# A nanobody against an HxlR-family transcriptional regulator

The target is an HxlR-family transcriptional regulator from Campylobacterales, possibly a single domain of it: MIKFNNKEYSSSSEIFFDIFNDRLKLMIIWYLKNSTLRFKELFEYLQPITKKTLTIKLKELEQLNLIHRKAFADVPPKVEYSLTEYGNNLKPVIDEILIWSQTYAKTFGETISEDLK

The starting binder is a 118-residue nanobody (VHH): QVQLVESGGGLVQAGGSLRLSCAASRSVTNIIVMGWYRQAPGKQRELVADITDEGATFYADSVKGRFTIARDNAKNTAYLQMNSLKPEDTAVYYCNAEGDSKEVPNLWGQGTQVTVSS

Predicted starting complex, target first:
Amino acid sequence: MIKFNNKEYSSSSEIFFDIFNDRLKLMIIWYLKNSTLRFKELFEYLQPITKKTLTIKLKELEQLNLIHRKAFADVPPKVEYSLTEYGNNLKPVIDEILIWSQTYAKTFGETISEDLK
Amino acid sequence: QVQLVESGGGLVQAGGSLRLSCAASRSVTNIIVMGWYRQAPGKQRELVADITDEGATFYADSVKGRFTIARDNAKNTAYLQMNSLKPEDTAVYYCNAEGDSKEVPNLWGQGTQVTVSS
């Protein structure tokens, strides 16, 4: 039995699925894996997304200690995001998901737009 | 019932400045995005600038470098500093607030007129 974030879990793996109940938080971590990014850059990469939804997801990741937010006091103000140590620990997990998905898609998937380049 | 109160519009000569403000009618939490749209006669409403509660800003290309948006989260108030005003900036400016609650799903102010004379 593990208690986390005011919930009890019978397995630690249940925490992962509860945190990442949709793909957006993992995609944010993926885009931050090699660079510090500004809100506008994440907003452009994650289209179609609203500014409200992106803001909510970034706040959730910050509360989970997976990303760090840095605000600069310049004019105009700048806000940048980067992975924490714990956010960085997810990079190999995401990499393995992508590797498995590529193999699976080659076996059971169908290429639709190859002739478009 | 949450409402947006806009102020600061008026008549100004080209090259002049105005500062708009927009406040929620009472304190609420979870206003995520605040900003201004404008609508000139016979035109569609367009985004001028907005800002998230974490400080990310966006500007229309036509106002970049001239307008500055800021917000005070504690007061649920946004400010639009409009410098180097041009006659083409003439429009009704509408405050918009978007949040993560039933009280602030997507709110619009009544609008404030900005008129820039040549």

The site on the target combines helical residues (Phe39, Lys40, Phe43, Lys51, Lys52, Thr55, Ile56 and Lys59), strand residues (Arg69, Lys78, Val79 and Tyr81) and the loop residue Pro77. Numbering is sequential along each chain, with no antibody scheme applied.

All structures here are computed, so every effect on binding is a prediction and not a measurement. Each mutant is built from, and compared with, the working design, meaning the best one so far. At first this is the starting nanobody, which has no reliable modelled placement on the target.

## D100G

Against the working design, D100G is predicted to bind more weakly. It removes a negative charge from the binder's CDR3 and loosens the backbone there. Neither version settles on the target, so no particular contact can be blamed. Asp100 stays.

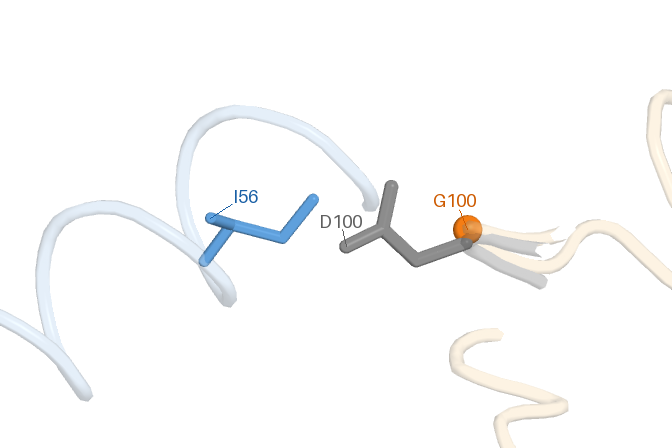
D100G near target Ile56, with the old side chain in gray, the new one in orange and target residues in blue. Only one of the repeated predictions is pictured each time, with dashes for its possible hydrogen bonds; the text follows the consensus of the predictions, so the two can differ.

## I32S

Next comes I32S, which hurts predicted binding. The binder's CDR1 trades a branched hydrocarbon for a small polar group. Less nonpolar surface is available to bury, but with both placements uncertain, that is only a possible cause.

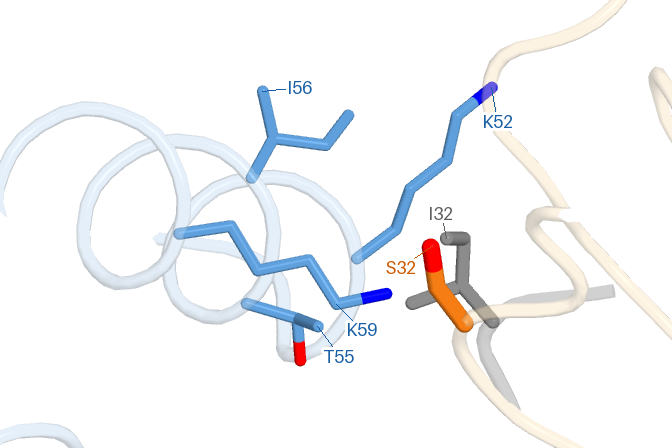
I32S beside target Lys52, Thr55, Ile56 and Lys59.

## T52Y

With T52Y, the binder's predicted affinity slips. A large aromatic ring replaces a compact side chain in CDR2. Again neither complex is well defined, and contacts offer no explanation.

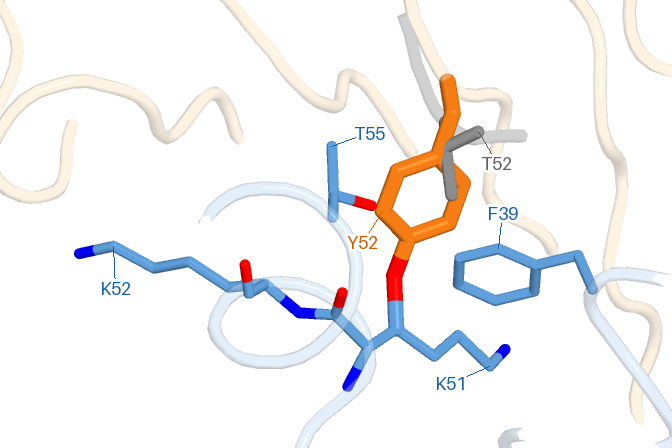
T52Y with target Phe39, Lys51, Lys52 and Thr55.

## T57A

T57A is probably tighter than the working design, according to the prediction. The nanobody now takes up a defined position on the target, although its Ala57, in CDR2, makes no consistent contact there. The benefit may be indirect, perhaps because losing threonine's branch lets the loop sit differently. T57A is carried forward.

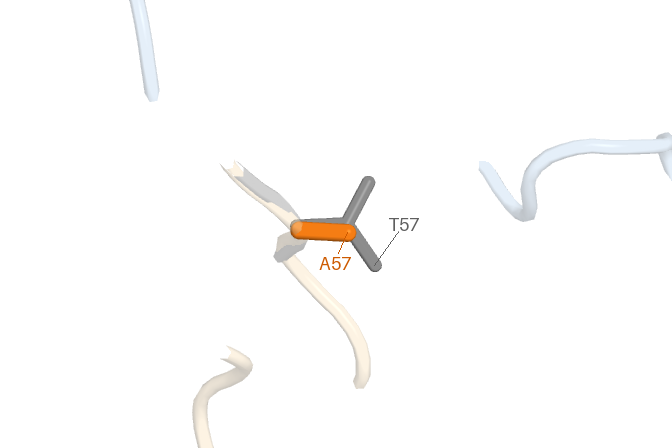
T57A, with no target residue close enough to draw.

## N30G

Compared with the working design, N30G is computed to be about equivalent. Neither asparagine nor glycine at this CDR1 position touches the target consistently, which fits the lack of effect. Asn30 is kept.

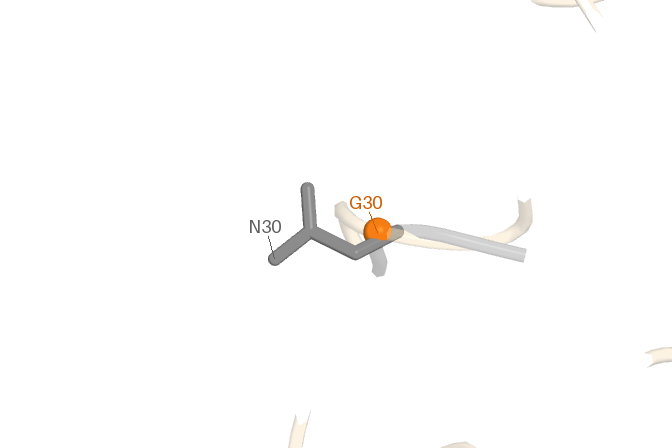
N30G, with no target residue within drawing range.

## T52I

T52I leaves predicted binding essentially unchanged. The binder's Thr52 rests against target Phe39, and isoleucine does the same. Both side chains branch close to the backbone, so their shared shape may matter more than threonine's hydroxyl. The working design retains threonine.

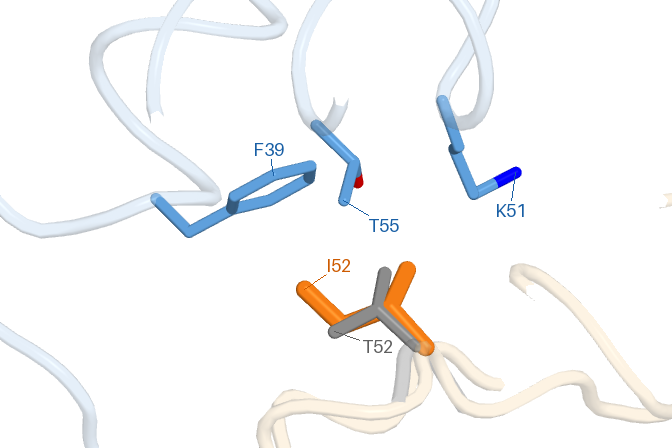
T52I next to target Phe39, Lys51 and Thr55.

## E54Y

Modelled affinity drops when E54Y is made. The binder's Glu54, in CDR2, lies against target Lys59 and Arg69, forms a salt bridge with Arg69 and hydrogen-bonds to Tyr81. It also sits near the like-charged target Glu62. Tyrosine would relieve that repulsion but cannot make the salt bridge, and the mutant has no dependable placement. The pairing with Arg69 appears to be worth more than the repulsion costs.

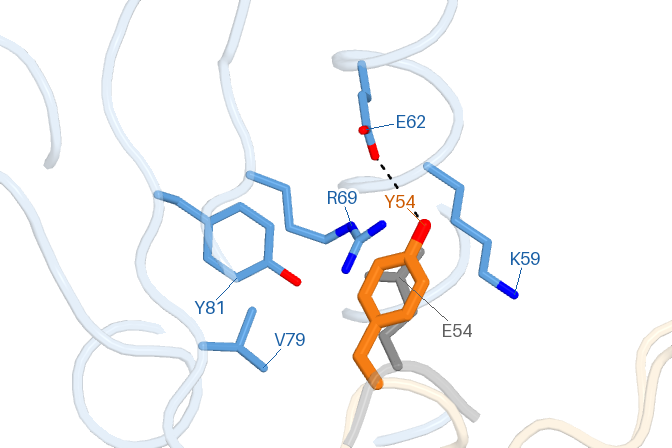
E54Y among target Lys59, Glu62, Arg69, Val79 and Tyr81.

## D50R

D50R is expected to bind far more loosely than the working design. The binder's Asp50, in CDR2, nestles against target Lys51 and forms a salt bridge with it. With arginine, the complex is no longer well defined. The likely cause is that an attractive pair gives way to a bulky positive group facing another positive charge.

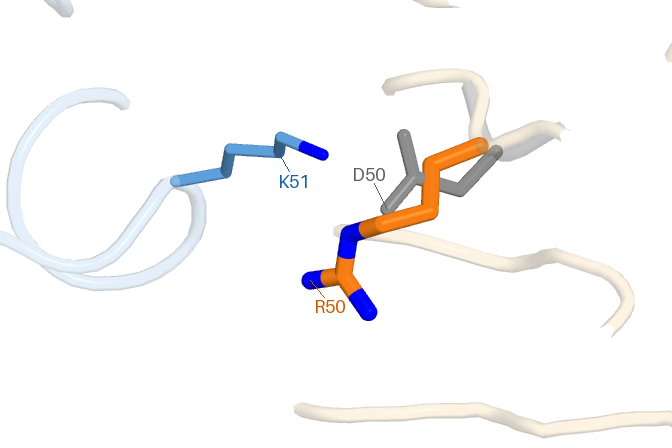
D50R near target Lys51, with the mutant overlaid on the earlier design's pose.

## G99D

Measured against the working design in the model, G99D is far weaker. The binder's Gly99, in CDR3, hydrogen-bonds through its backbone to target Lys52, whereas the mutant finds no clear binding position. An acid near a lysine looks attractive on paper, so the contacts do not explain the loss. One possibility is that the new charge sits badly between the binder's own Glu98 and Asp100.

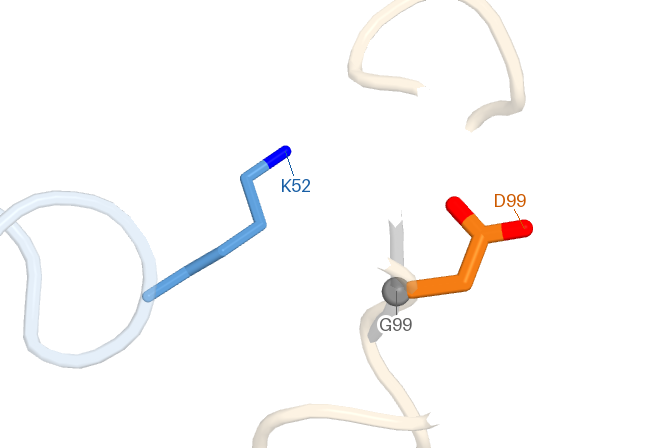
G99D near target Lys52, superposed on the earlier design's pose.

## G99N

G99N makes little difference to predicted binding. The binder's Asn99 preserves the backbone hydrogen bond to target Lys52, so the position has room for a side chain. Asparagine is close to aspartate in size and shape, which points to charge as the trouble with G99D. Gly99 remains.

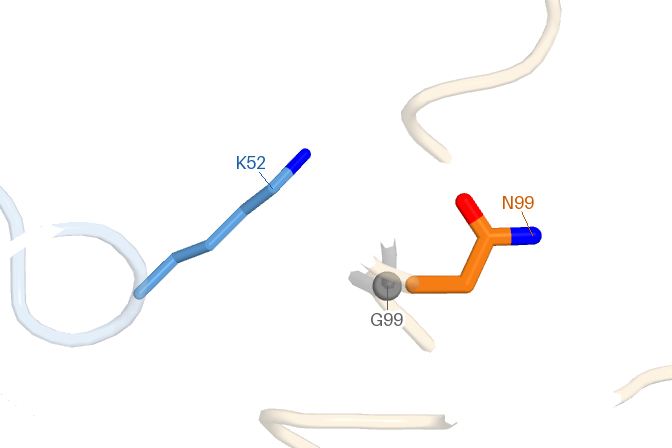
G99N alongside target Lys52.

## T52D

With T52D, predicted affinity falls steeply. The binder's Thr52 leans on target Phe39, while the aspartate mutant cannot be placed with confidence. A carboxylate is costly to strip of water, and a phenyl ring probably offers it little in return.

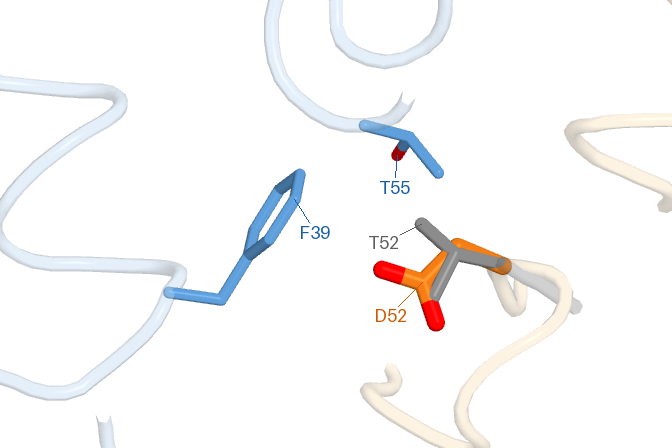
T52D with target Phe39 and Thr55, laid over the earlier design's pose.

## E98Y

E98Y is probably much looser than the working design, as modelled. The binder's Glu98, in CDR3, only grazes target Lys52, yet replacing it leaves the complex undefined. So light a contact does not account for the size of the loss. The acid may contribute general attraction to this basic surface, or tyrosine may disturb the loop.

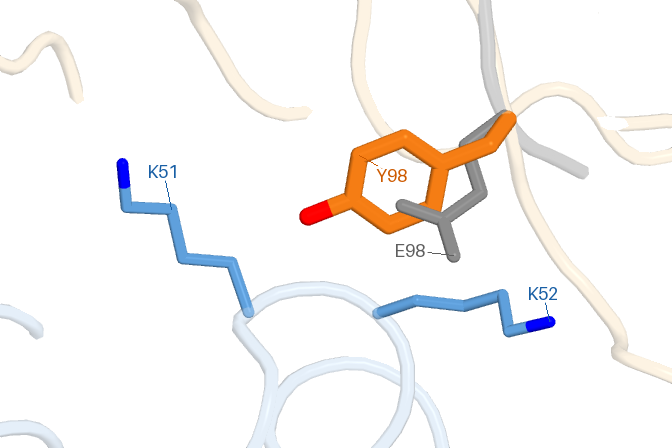
E98Y near target Lys51 and Lys52, overlaid on the earlier design's pose.

## T52K

Relative to the working design, T52K is predicted to be far weaker. Threonine's contact with target Phe39 gives way to an uncertain placement of the whole binder. Both charges now fare badly at binder position 52, as does tyrosine in the starting design, while isoleucine is tolerated. Together these results suggest a confined spot suited to a compact, uncharged residue.

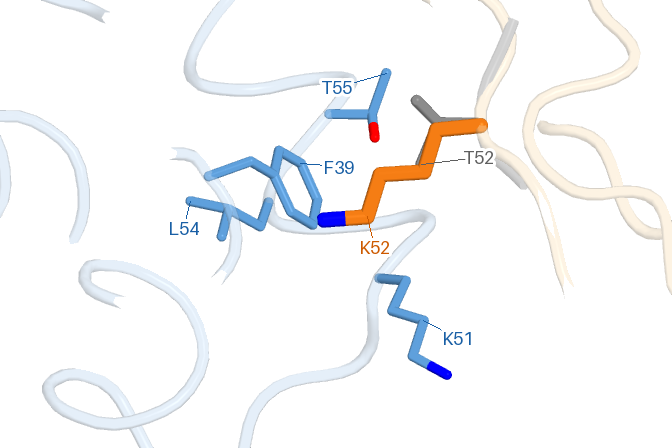
T52K with target Phe39, Lys51, Leu54 and Thr55, superposed on the earlier design's pose.

## A56I

A56I helps predicted binding. The binder's Ala56, in CDR2, reaches only target Phe39. Isoleucine keeps that contact and extends to Lys40 and Val79, plausibly filling nonpolar space that a methyl group leaves open. The binder's Glu54 also no longer sits close to target Glu62, which may ease repulsion. A56I joins T57A in the working design.

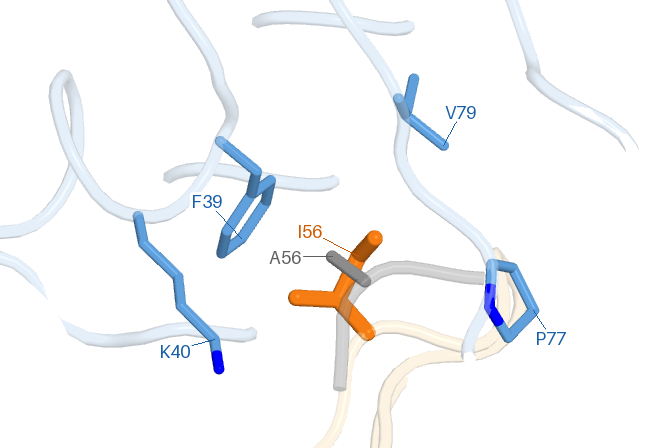
A56I amid target Phe39, Lys40, Pro77 and Val79.

## T52D revisited

When T52D is made in the updated working design, computed affinity again drops sharply. The binder's Thr52 still sits on target Phe39, and aspartate again leaves no convincing complex. Added packing at binder position 56 evidently does not offset a charge here.

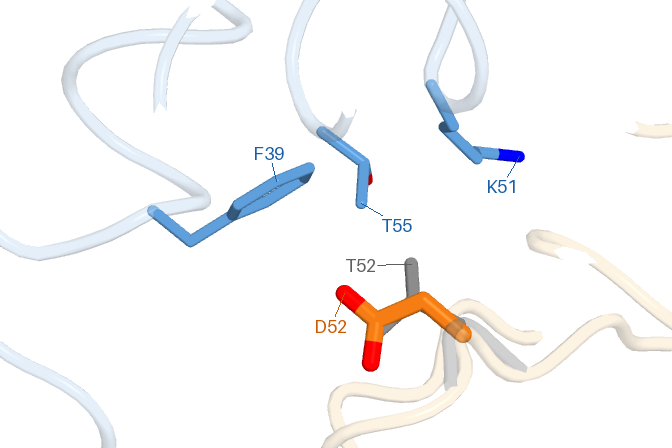
T52D with target Phe39, Lys51 and Thr55, laid over the earlier design's pose.

## G99D revisited

G99D is again expected to be much looser than the working design. The binder's Gly99 still makes its backbone hydrogen bond to target Lys52, and the mutant still fails to settle. The penalty holds in both backgrounds, though the contacts leave its cause open.

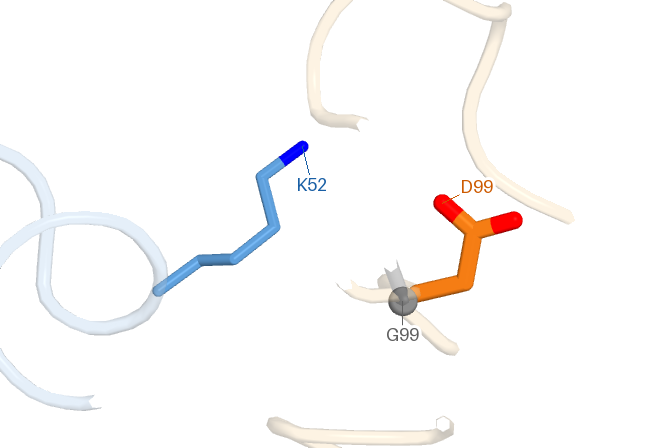
G99D beside target Lys52, overlaid on the earlier design's pose.

## E54D

Against the working design, E54D is predicted to be stronger. The binder's Asp54 keeps the salt bridge that glutamate makes with target Arg69 and adds contact with Val79. The shorter side chain may let CDR2 sit closer to the target's strands without giving up the charge pair. The binder's Gly99 loses its backbone hydrogen bond to target Lys52, so that bond seems dispensable. E54D is carried forward with T57A and A56I.

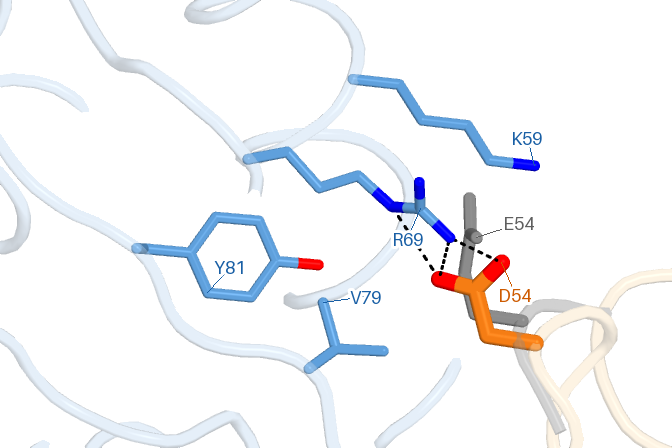
E54D with target Lys59, Arg69, Val79 and Tyr81.

## I32E

I32E hurts predicted binding. The binder's Ile32 lies against target Lys52, Thr55 and Ile56. Glutamate touches the same residues and even adds a salt bridge to target Lys59, which is not enough. Serine also loses ground at this position, so the patch probably prefers a hydrocarbon side chain to a polar one. Ile32 stays.

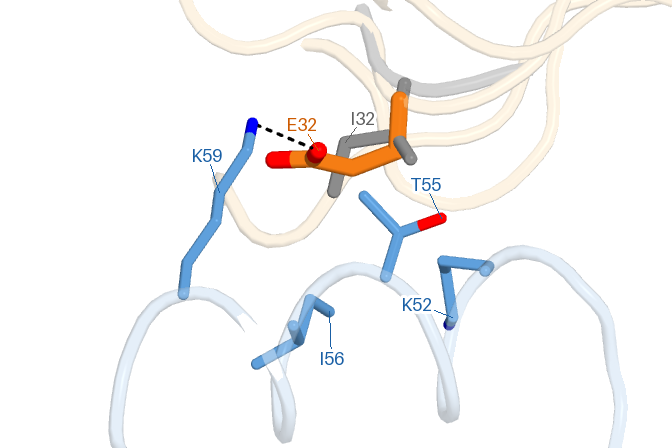
I32E against target Lys52, Thr55, Ile56 and Lys59.

## I56Q

With I56Q, modelled affinity declines steeply. In the current working design, the binder's Ile56 rests on target Lys40 and Pro77. Glutamine touches Phe39 and Val79 instead, and the binder's Asp54 loses its own contact with Val79. Since isoleucine outperforms both alanine and glutamine, the position seems to need nonpolar bulk as well as reach. Ile56 is retained.

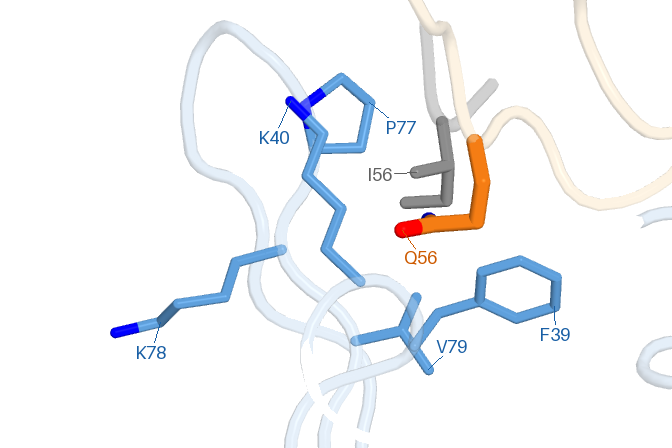
I56Q among target Phe39, Lys40, Pro77, Lys78 and Val79.

## The resulting design

The best design overall carries E54D, A56I and T57A, all in CDR2: QVQLVESGGGLVQAGGSLRLSCAASRSVTNIIVMGWYRQAPGKQRELVADITDDGIAFYADSVKGRFTIARDNAKNTAYLQMNSLKPEDTAVYYCNAEGDSKEVPNLWGQGTQVTVSS

It is predicted to bind far better than the starting nanobody, although its modelled interface is only moderately certain. CDR2 supplies most of that interface, including some contacts not yet described. The binder's Asp53 forms a salt bridge with target Lys59, and its Phe58 lies against target Phe39, Lys40, Phe43 and Lys51. Its Ala57 now hydrogen-bonds through the backbone to target Lys40. Outside CDR2, the binder's Val33 touches target Lys51 and Lys52, and its Asp100 touches target Ile56.

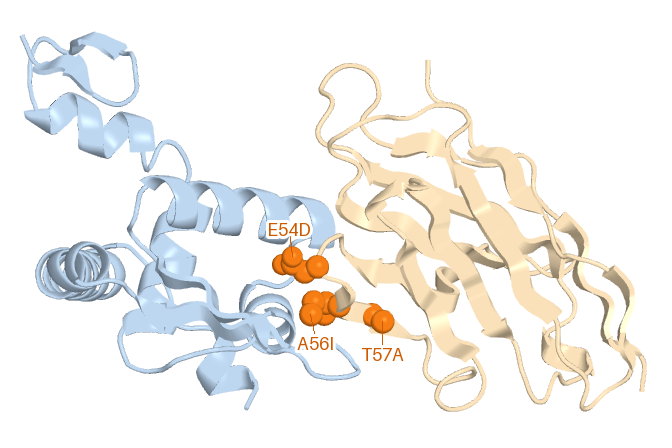
The whole final complex, with the target in pale blue, the binder in pale orange and the side chains that differ from the start as orange spheres.

## What this target wants from a binder

The predictions favor acids placed precisely against the target's basic residues. On the binder, that means Asp50 facing target Lys51 and an acid at position 54, preferably aspartate, facing target Arg69. The binder's Asp53 completes the pattern at target Lys59, though no substitution tests it.

Between those charges, the predictions favor close, uncharged packing. Binder position 52 suits threonine or isoleucine against target Phe39. Position 56 suits isoleucine against target Lys40 and Pro77, and position 32 suits isoleucine against target Lys52, Thr55 and Ile56. Alanine is preferred to threonine at binder position 57, while Phe58 and Val33 contribute modelled packing but remain untested.

The changes to avoid on the binder are a charge or a large ring at position 52, polar residues at 32 and 56, arginine at 50, tyrosine at 54 or 98, and aspartate at 99. Asp100 is also better kept than replaced by glycine, on evidence from the starting design alone. Although the site is rich in lysine, extra negative charge is no general remedy: acids introduced at binder positions 32, 52 and 99 all lower predicted affinity, even where a new salt bridge forms.